# Reading a minibinder's interface with a DUF86 protein

The binder covers a mostly helical surface of a DUF86 domain-containing protein from Candidatus Peregrinibacteria. Leucines and an alanine form a greasy patch there, bordered by arginines, lysines and a few acids.

Target sequence: MSPSDRQTILRKLGYLQKNIDLLLAHASVSPSDLTTDPLKRSAIERLLQTAIQSVLDSSRLLVTIEDWRGLRDERDALVILTERKVIDEDLQLRMIRAKGLRNILVHEYTEVDLVQLCAHLQSDLSDLGAFAKSLALWISKHP

Starting binder, 87 residues: SKEKKEEIEKILKKFASELKYFFFLVALIYEDYIEQLEDAEDEEEGNEDDAEEAEEEYEEDLKKAAMKGISVVKNFFKKLKKVLKKN

The two are predicted to dock like this:
């Protein structure tokens, strides 16, 4: 990994962590809180969308930097990261679930259930944090 | 009246919260735009197509946020006007 590549991946990790910290400030919101404040709902949905996107972007960037994708290898970057032991299989499955939520959130014509959104906020925060930690540890071991 | 004053105060507090989250949403949209510009810049020759796409997305996201902000302002004045008409 070049010094420039290392700086880029560390920047993305910092951005991911910033969004996780902002989400933690809102971890206890209820469906009723979001029903009565549509701008608060929009901000929290955007935070989730952005944090999950940063996981996906960081995954693809690391796979590219390390040249882990062979010719015509079209597998999800999360699968490749698991193969390379950056993350374990349980975390991979949780990140794939988070990817599904992000896909719903980017399609504004798709209505997101507020009970489901609040459940994701409570469960997915720890999973996002675990991803950020796993990535940071891997980077620190591979200067 | 006291009851009317209390109702107006509730409307004002709700509006203040909605404005807080409007500006928070705008800040999140802006930060994401800046992150995308830095991604485009990190490429060796810079990627003007990626930077242009990021700007278009930013403008569209900001426009959608503004429409929600306008709706909140309209609703605030509607509620306030309704309370002021009560006797």
């Amino acid at each position: 990994m070049s010094p420039s590549d290392r700086q880029t991946i560390l920047r993305k990790l910092g951005y991911l962590q910033k969004n996780i910290d902002l989400l933690l400030a809102h971890a206890s919101v209820s469906p009723s809180d979001l029903t009565t404040d549509p701008l608060k709902r929009s901000a929290i949905e955007r935070l989730l969308q952005t944090a999950i996107q940063s996981v996906l972007d960081s995954s693809r960037l690391l796979v590219t930097i390390e040249d882990w994708r062979g010719l015509r290898d079209e597998r999800d970057a999360l699968v490749i990261l698991t193969e390379r032991k950056v993350i374990d299989e349980d975390l991979q499955l949780r990140m794939i679930r988070a990817k599904g939520l992000r896909n719903i959130l980017v399609h504004e014509y798709t209505e997101v259930d507020l009970v489901q959104l609040c459940a994701h906020l409570q469960s997915d925060l720890s999973d996002l944090g675990a991803f950020a930690k796993s990535l940071a540890l891997w980077i620190s071991k591979h200067p | 009246s006291k009851e009317k004053k209390e109702e107006i105060e509730k409307i004002l507090k709700k509006f203040a919260s909605e404005l807080k989250y409007f500006f928070f949403l705008v800040a999140l949209i802006y930060e994401d735009y800046i992150e995308q510009l830095e991604d485009a810049e990190d490429e060796e020759e810079g990627n003007e197509d990626d930077a242009e796409e990021a700007e278009e997305e930013y403008e569209e996201d900001l426009k959608k946020a503004a429409m929600k902000g306008i709706s909140v302002v309209k609703n605030f004045f509607k509620k306030l006007k309704k309370v002021l008409k009560k006797n």

Every structure and every effect on binding here is a computational call, not a measurement.

The binder's first helix lays Y21, F22, F24, L25 and L28 on the patch and presents acids to target R11, K12 and R46. Its second helix adds contacts around target L39, S42, R46 and E108. Each trial edits the parent sequence, meaning the best design so far, and is judged against it.

## Trial 1: L25F+D39N

Is L25F+D39N likely to hurt the interaction?

Prediction: No, it probably stays about the same.

Binder F25 rests on target S42, A43 and R46, as leucine did. Binder N39 replaces salt bridges to target R11 and K12 with hydrogen bonds, so its charge seems dispensable. The parent sequence stays.

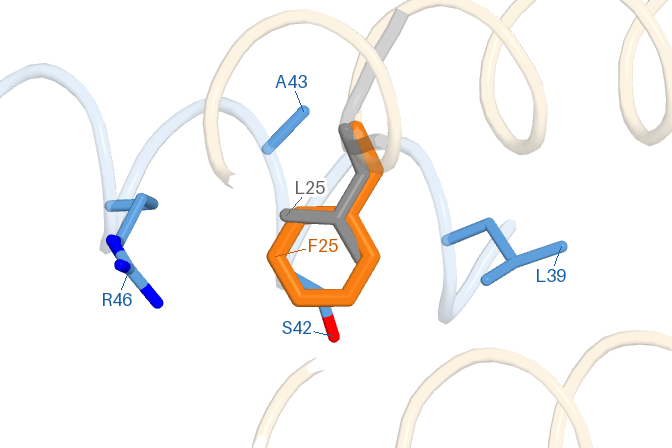
L25F beside target L39, S42, A43 and R46, with the old side chain gray, the new one orange and target residues blue. Each close-up shows one of several predicted models, with close polar atoms joined by dashes; the text goes by what most predictions agree on, which may be fewer bonds.

## Trial 2: Y21Q+L25T+D39Q

Should Y21Q+L25T+D39Q count as a gain of binding?

Prediction: No, it loses a great deal.

The variant has no reliable docked position. Binder Y21 hydrogen-bonded to target H26 and lay against L39 and K40. Making both it and L25 smaller and more polar plausibly strips the hydrophobic core, though D39Q may contribute.

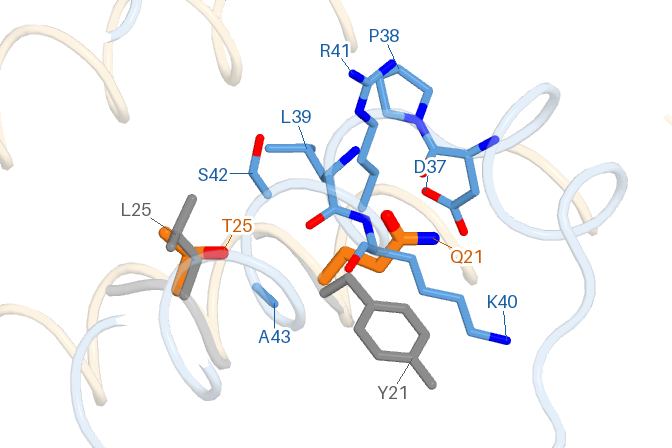
Y21Q and L25T, laid onto the parent's pose, near target L39, K40 and A43.

## Trial 3: F22V+D61Y

Does F22V+D61Y improve binding, or is it a liability?

Prediction: It is a serious liability.

No convincing complex emerges. Valine has less reach than binder F22, which covered target L39, and tyrosine cannot replace binder D61's salt bridge to target R46. Either loss could be responsible.

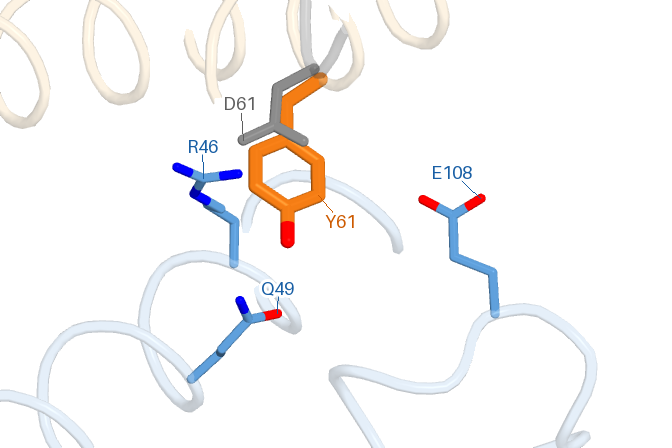
D61Y, laid onto the parent's pose, near target R46, Q49 and E108.

## Trial 4: K14H+E18H+D39Y

Does K14H+E18H+D39Y reduce affinity?

Prediction: Yes, affinity seems to decrease.

Binder H18 swaps a like-charge encounter with target D37 for a hydrogen bond. However, binder H14 loses lysine's bond to the target T36 backbone, and Y39 leans on target K12 without aspartate's salt bridges. The losses apparently outweigh the gain.

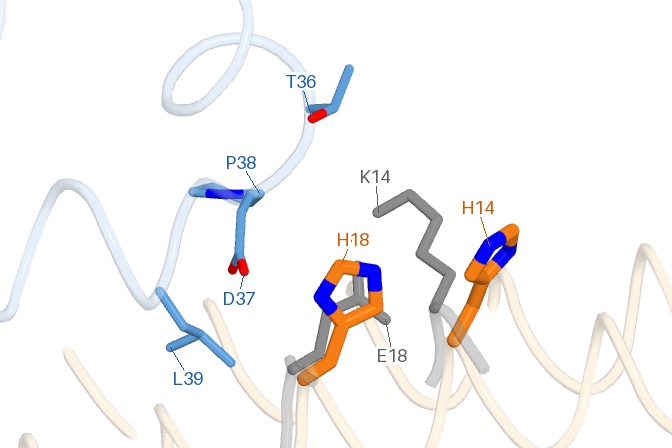
E18H and K14H beside target T36, D37, P38 and L39.

## Trial 5: D32F+E35W+V72G

Where does D32F+E35W+V72G land relative to the parent sequence?

Prediction: Far below it.

Its placement is uncertain. Aromatic rings replace the acids that paired with target R46, R11 and K12, probably a poor match for this positive surface. Glycine also removes the side chain by which binder V72 touched target L39.

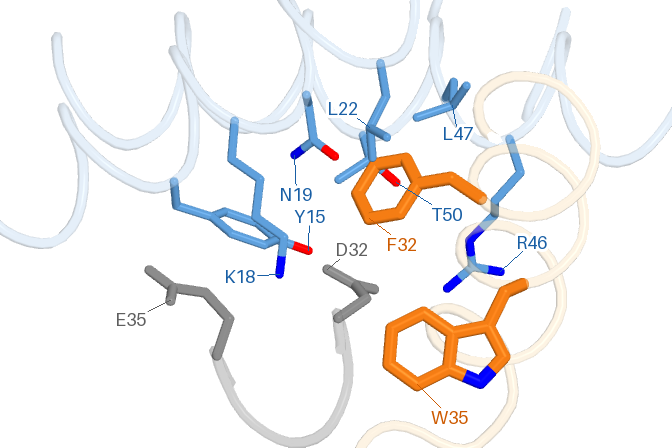
E35W and D32F, laid onto the parent's pose, near target Y15, K18 and R46.

## Trial 6: L28W+K68Q

Would you expect L28W+K68Q to hurt the interaction?

Prediction: Yes, probably severely.

The model finds no dependable fit. Binder L28 nestled against target A43, R46 and L47, where tryptophan may be too large. The edit to binder K68, which hydrogen-bonded to target S42, could also matter.

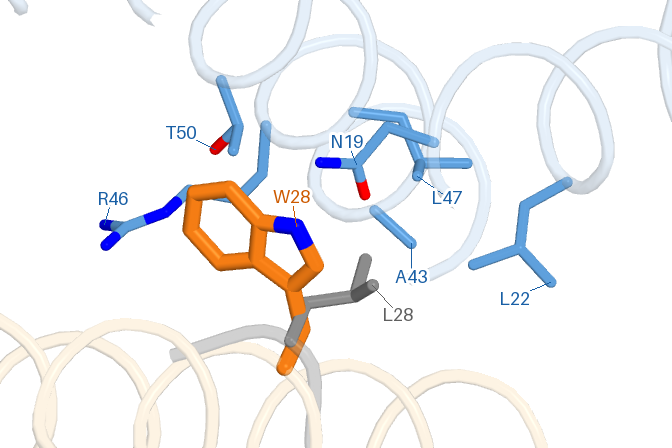
L28W, laid onto the parent's pose, near target A43, R46 and L47.

## Trial 7: Y21R+E31Y

Is Y21R+E31Y a gain-of-binding variant?

Prediction: No, it loses binding heavily.

The docking is unresolved. Arginine replaces the binder's Y21 ring with a positive charge near target K40, a plausible mismatch. Binder Y31 gives up a salt bridge to target K18 and adds bulk.

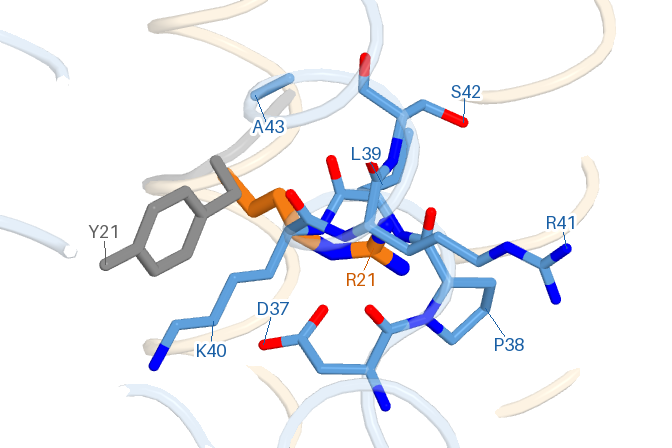
Y21R, laid onto the parent's pose, near target L39, K40 and R41.

## Trial 8: E31S+G69L

Is E31S+G69L an improvement or a liability?

Prediction: It improves binding.

Binder S31 holds target K18 by a hydrogen bond instead of a salt bridge, and L69 grazes target L39, where glycine had no steady contact. Binder K14 gains a salt bridge to target D37, while E18 settles against D37 and the L39 backbone. Leucine may also steady the second helix, but neither edit is tested alone. This becomes the parent sequence.

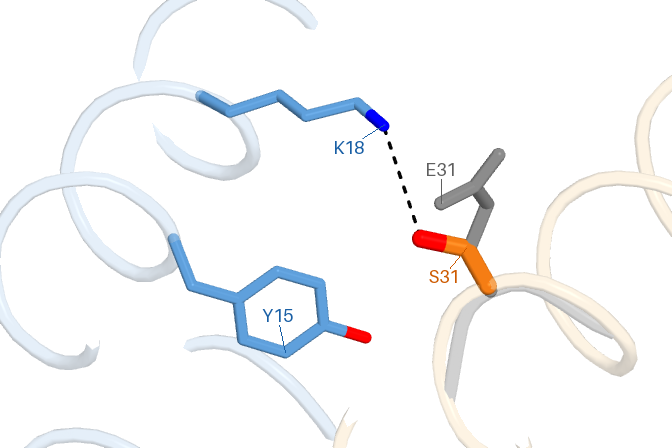
E31S beside target Y15 and K18.

## Trial 9: E38A+D42A+K68I

Does E38A+D42A+K68I lower affinity?

Prediction: No, affinity seems to increase.

Binder I68 trades a hydrogen bond to target S42 for packing on P38 and L39, nonpolar partners that suit isoleucine. Binder A38 still touches target R11, while A42 gives up aspartate's bonds to target T8 and R11. Better hydrophobic cover may explain the gain, though the credit cannot be divided. All three edits enter the parent sequence.

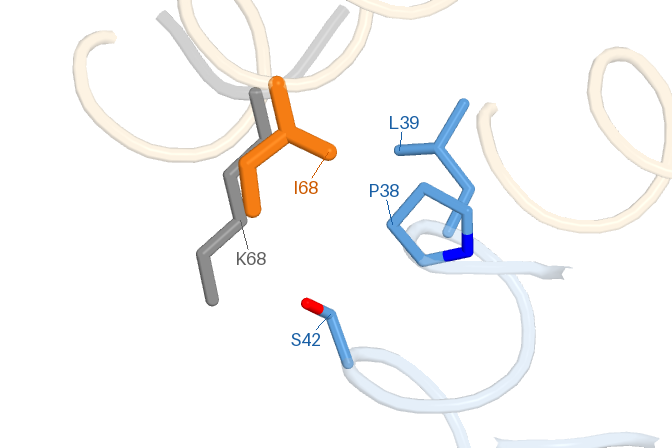
K68I beside target P38, L39 and S42.

## Trial 10: F22W+L25W

How does F22W+L25W compare with the parent sequence?

Prediction: It falls far below.

Both tryptophans keep the old partners, and binder W25 also reaches target L39. Yet binder K14 loses its salt bridge to target D37, and E18 its hold on D37 and the L39 backbone. The larger rings may displace the helix.

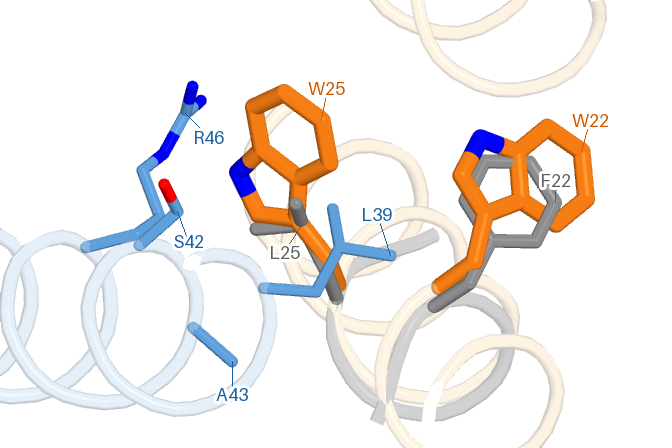
L25W and F22W beside target L39, S42, A43 and R46.

## Trial 11: K14Q+V26T+I34Q

Is K14Q+V26T+I34Q likely to harm the interaction?

Prediction: No, it probably changes little.

Binder Q14 hydrogen-bonds to target T36 and D37, apparently standing in for lysine without its charge. Binder positions 26 and 34 make no lasting target contact before or after. The edits are not kept.

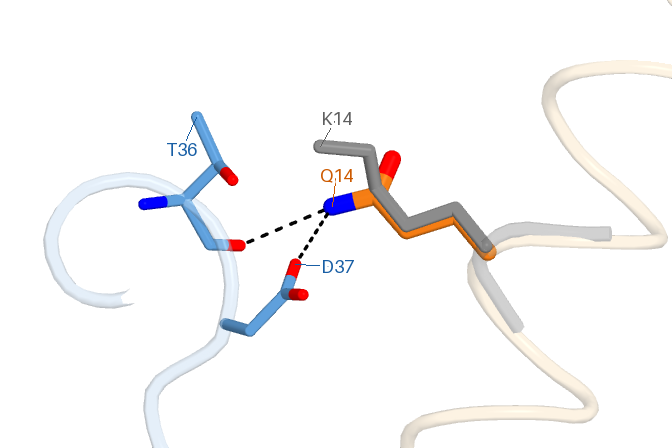
K14Q beside target T36 and D37.

## Trial 12: F24L+V26T

Does F24L+V26T gain binding?

Prediction: No, it is about neutral.

Binder L24 keeps target H26 and A43 but loses phenylalanine's contact with L22 and L47, while binder T26 stays off the interface. A smaller hydrophobic residue seems sufficient at 24. The parent sequence stands.

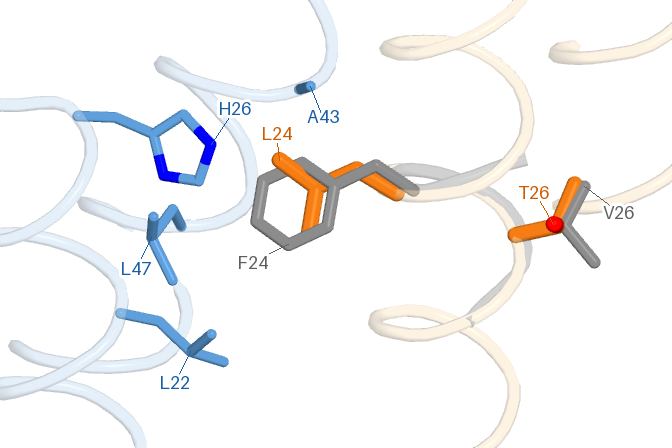
F24L and V26T, with target L22, H26, A43 and L47.

## Trial 13: E18S+V26T

Does E18S+V26T help, or is it a liability?

Prediction: Neither; it is roughly neutral.

Binder S18 hydrogen-bonds to target D37, removing a like-charge pairing, but surrenders glutamate's bonds to the target L39 and K40 backbone. Binder K14's salt bridge also goes. These effects may cancel, and nothing is carried forward.

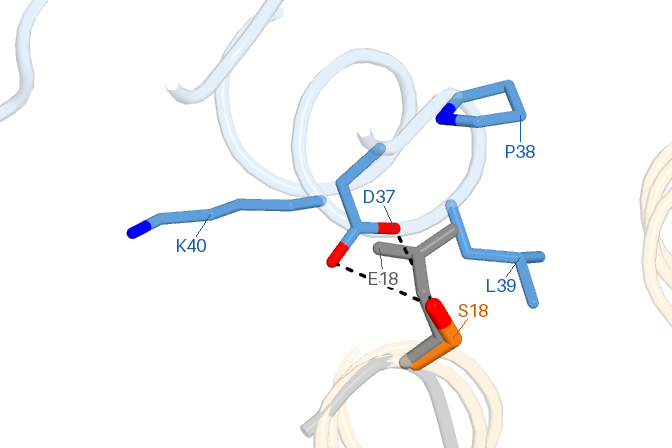
E18S beside target D37, P38, L39 and K40.

## Trial 14: K14E+A42V+L69F

Does K14E+A42V+L69F weaken affinity?

Prediction: Yes, it seems to drop sharply.

No trustworthy binding arrangement appears. Binder E14 would face target D37 with repulsion where lysine offered attraction. Added bulk at binder 69, against target L39, or branching at binder 42 may contribute.

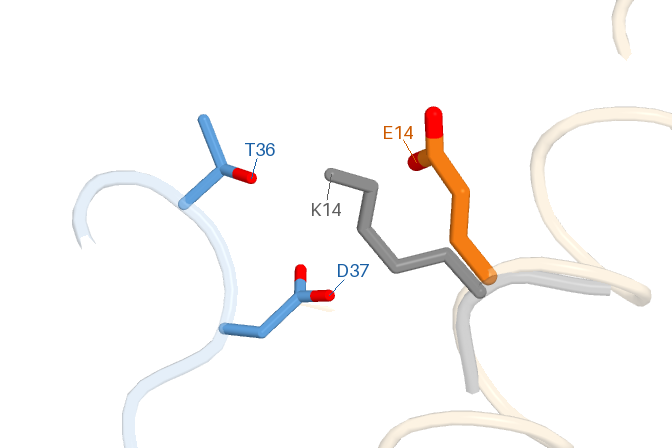
K14E, laid onto the parent's pose, near target T36 and D37.

## Trial 15: E18S+I34Q

Where does E18S+I34Q stand against the parent sequence?

Prediction: About on par.

Binder S18 again bonds to target D37 as K14's salt bridge disappears, and Q34 remains out of contact. Serine thus looks tolerated with either companion edit. The parent sequence is unchanged.

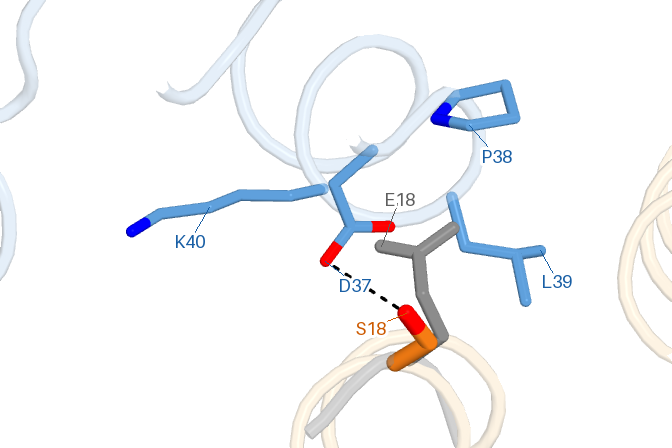
E18S with target D37 through K40.

## Trial 16: F22N+E35K

Will F22N+E35K hurt the interaction?

Prediction: Yes, most likely by a lot.

The binder has no well-defined position. Its N22 offers a polar group to greasy target L39, and K35 brings positive charge where glutamate paired with target R11 and K12. Both are plausible causes.

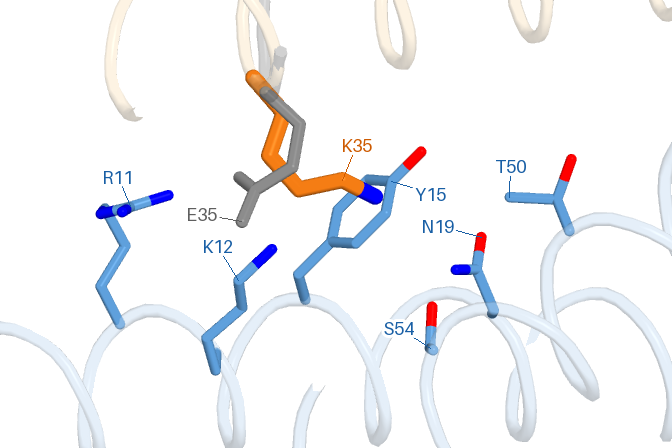
E35K, laid onto the parent's pose, near target R11, K12 and Y15.

## Trial 17: A42Y+V72Y

Should A42Y+V72Y be considered a gain of binding?

Prediction: No, binding is about level.

Binder Y42 hydrogen-bonds to target D5 and rests on T8, which alanine only brushed. Binder Y72 keeps valine's partners, target P38 and L39. Both sites appear to have room for a ring without rewarding it, and neither edit is kept.

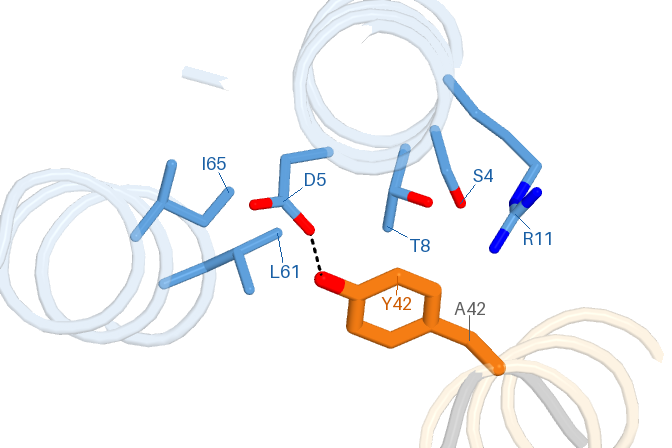
A42Y beside target D5, T8 and R11.

## Trial 18: F22I+D39Q+D61Q

Is F22I+D39Q+D61Q an asset or a liability?

Prediction: It is a major liability.

Binder I22 still touches target L39, and Q39 bonds to target K12 and the D57 backbone. However, the salt bridges from binder 39, 61 and 14 vanish, and a new one from binder E43 to target R60 apparently cannot compensate. Since N39 was tolerated, lost charge at 39 is unlikely to be the whole explanation.

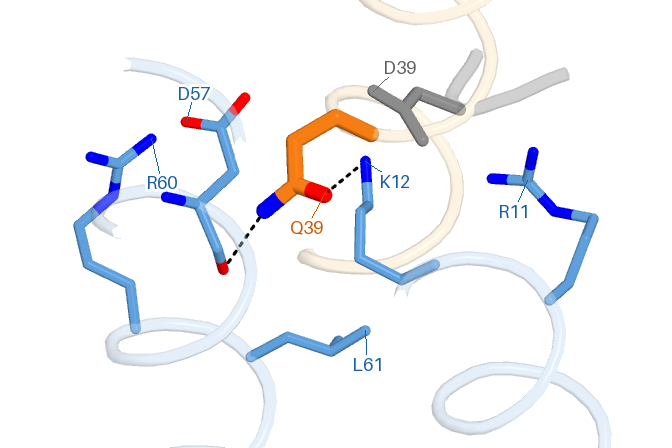
D39Q beside target R11, K12, D57 and R60.

## Trial 19: E18A+I68F

Does E18A+I68F reduce affinity?

Prediction: Yes, it appears to fall.

Binder A18 only skims target D37 and L39, lacking the hydrogen bonds of glutamate or serine, and K14 loses its salt bridge. Binder F68 shifts from target P38 toward S42, and V72 loses P38 too. Either edit could loosen this corner.

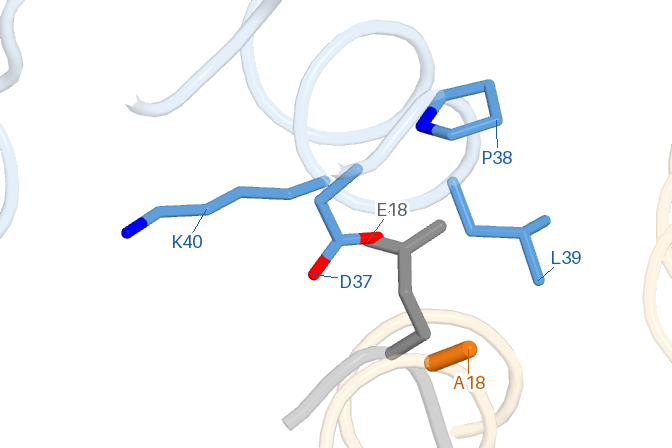
E18A beside target D37, P38, L39 and K40.

## What this target wants

The best design comes from trial 9 and carries E31S+E38A+D42A+K68I+G69L. Its modelled interface is confident, and it is predicted to bind better than the start.

Final binder: SKEKKEEIEKILKKFASELKYFFFLVALIYSDYIEQLADAEAEEEGNEDDAEEAEEEYEEDLKKAAMILISVVKNFFKKLKKVLKKN

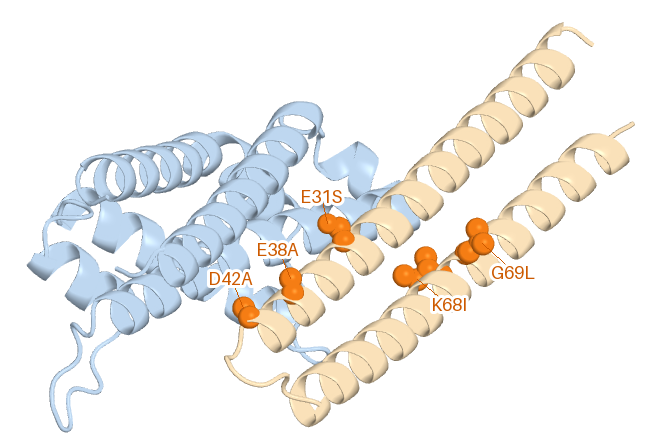
The final complex, target pale blue and binder pale orange, with side chains that differ from the start as orange spheres.

Because edits always came in groups, lessons about single positions are inferences. The predictions favor a hydrophobic core of binder Y21, F22, F24, L25 and L28 over target L22, H26, L39, A43 and L47. Leucine is tolerated at 24 and phenylalanine at 25, but every variant that altered 21, 22 or 28 fared far worse. On the second helix, they favor I68 and L69 with valine or tyrosine at 72, covering target P38 and L39.

Around that core, they favor keeping the binder's acids D32 and D61 for target R46, and E35 for target R11 and K12. Hydrogen-bonding side chains suit the rim: lysine or glutamine at binder 14, glutamate or serine at 18, serine at 31, and aspartate or asparagine at 39. Alanine serves at 38 and 42.

The predictions argue against tryptophan or polar replacements in the core, phenylalanine at binder 68 or 69, and charge reversals at 14 or 35 that would face a like charge on the target.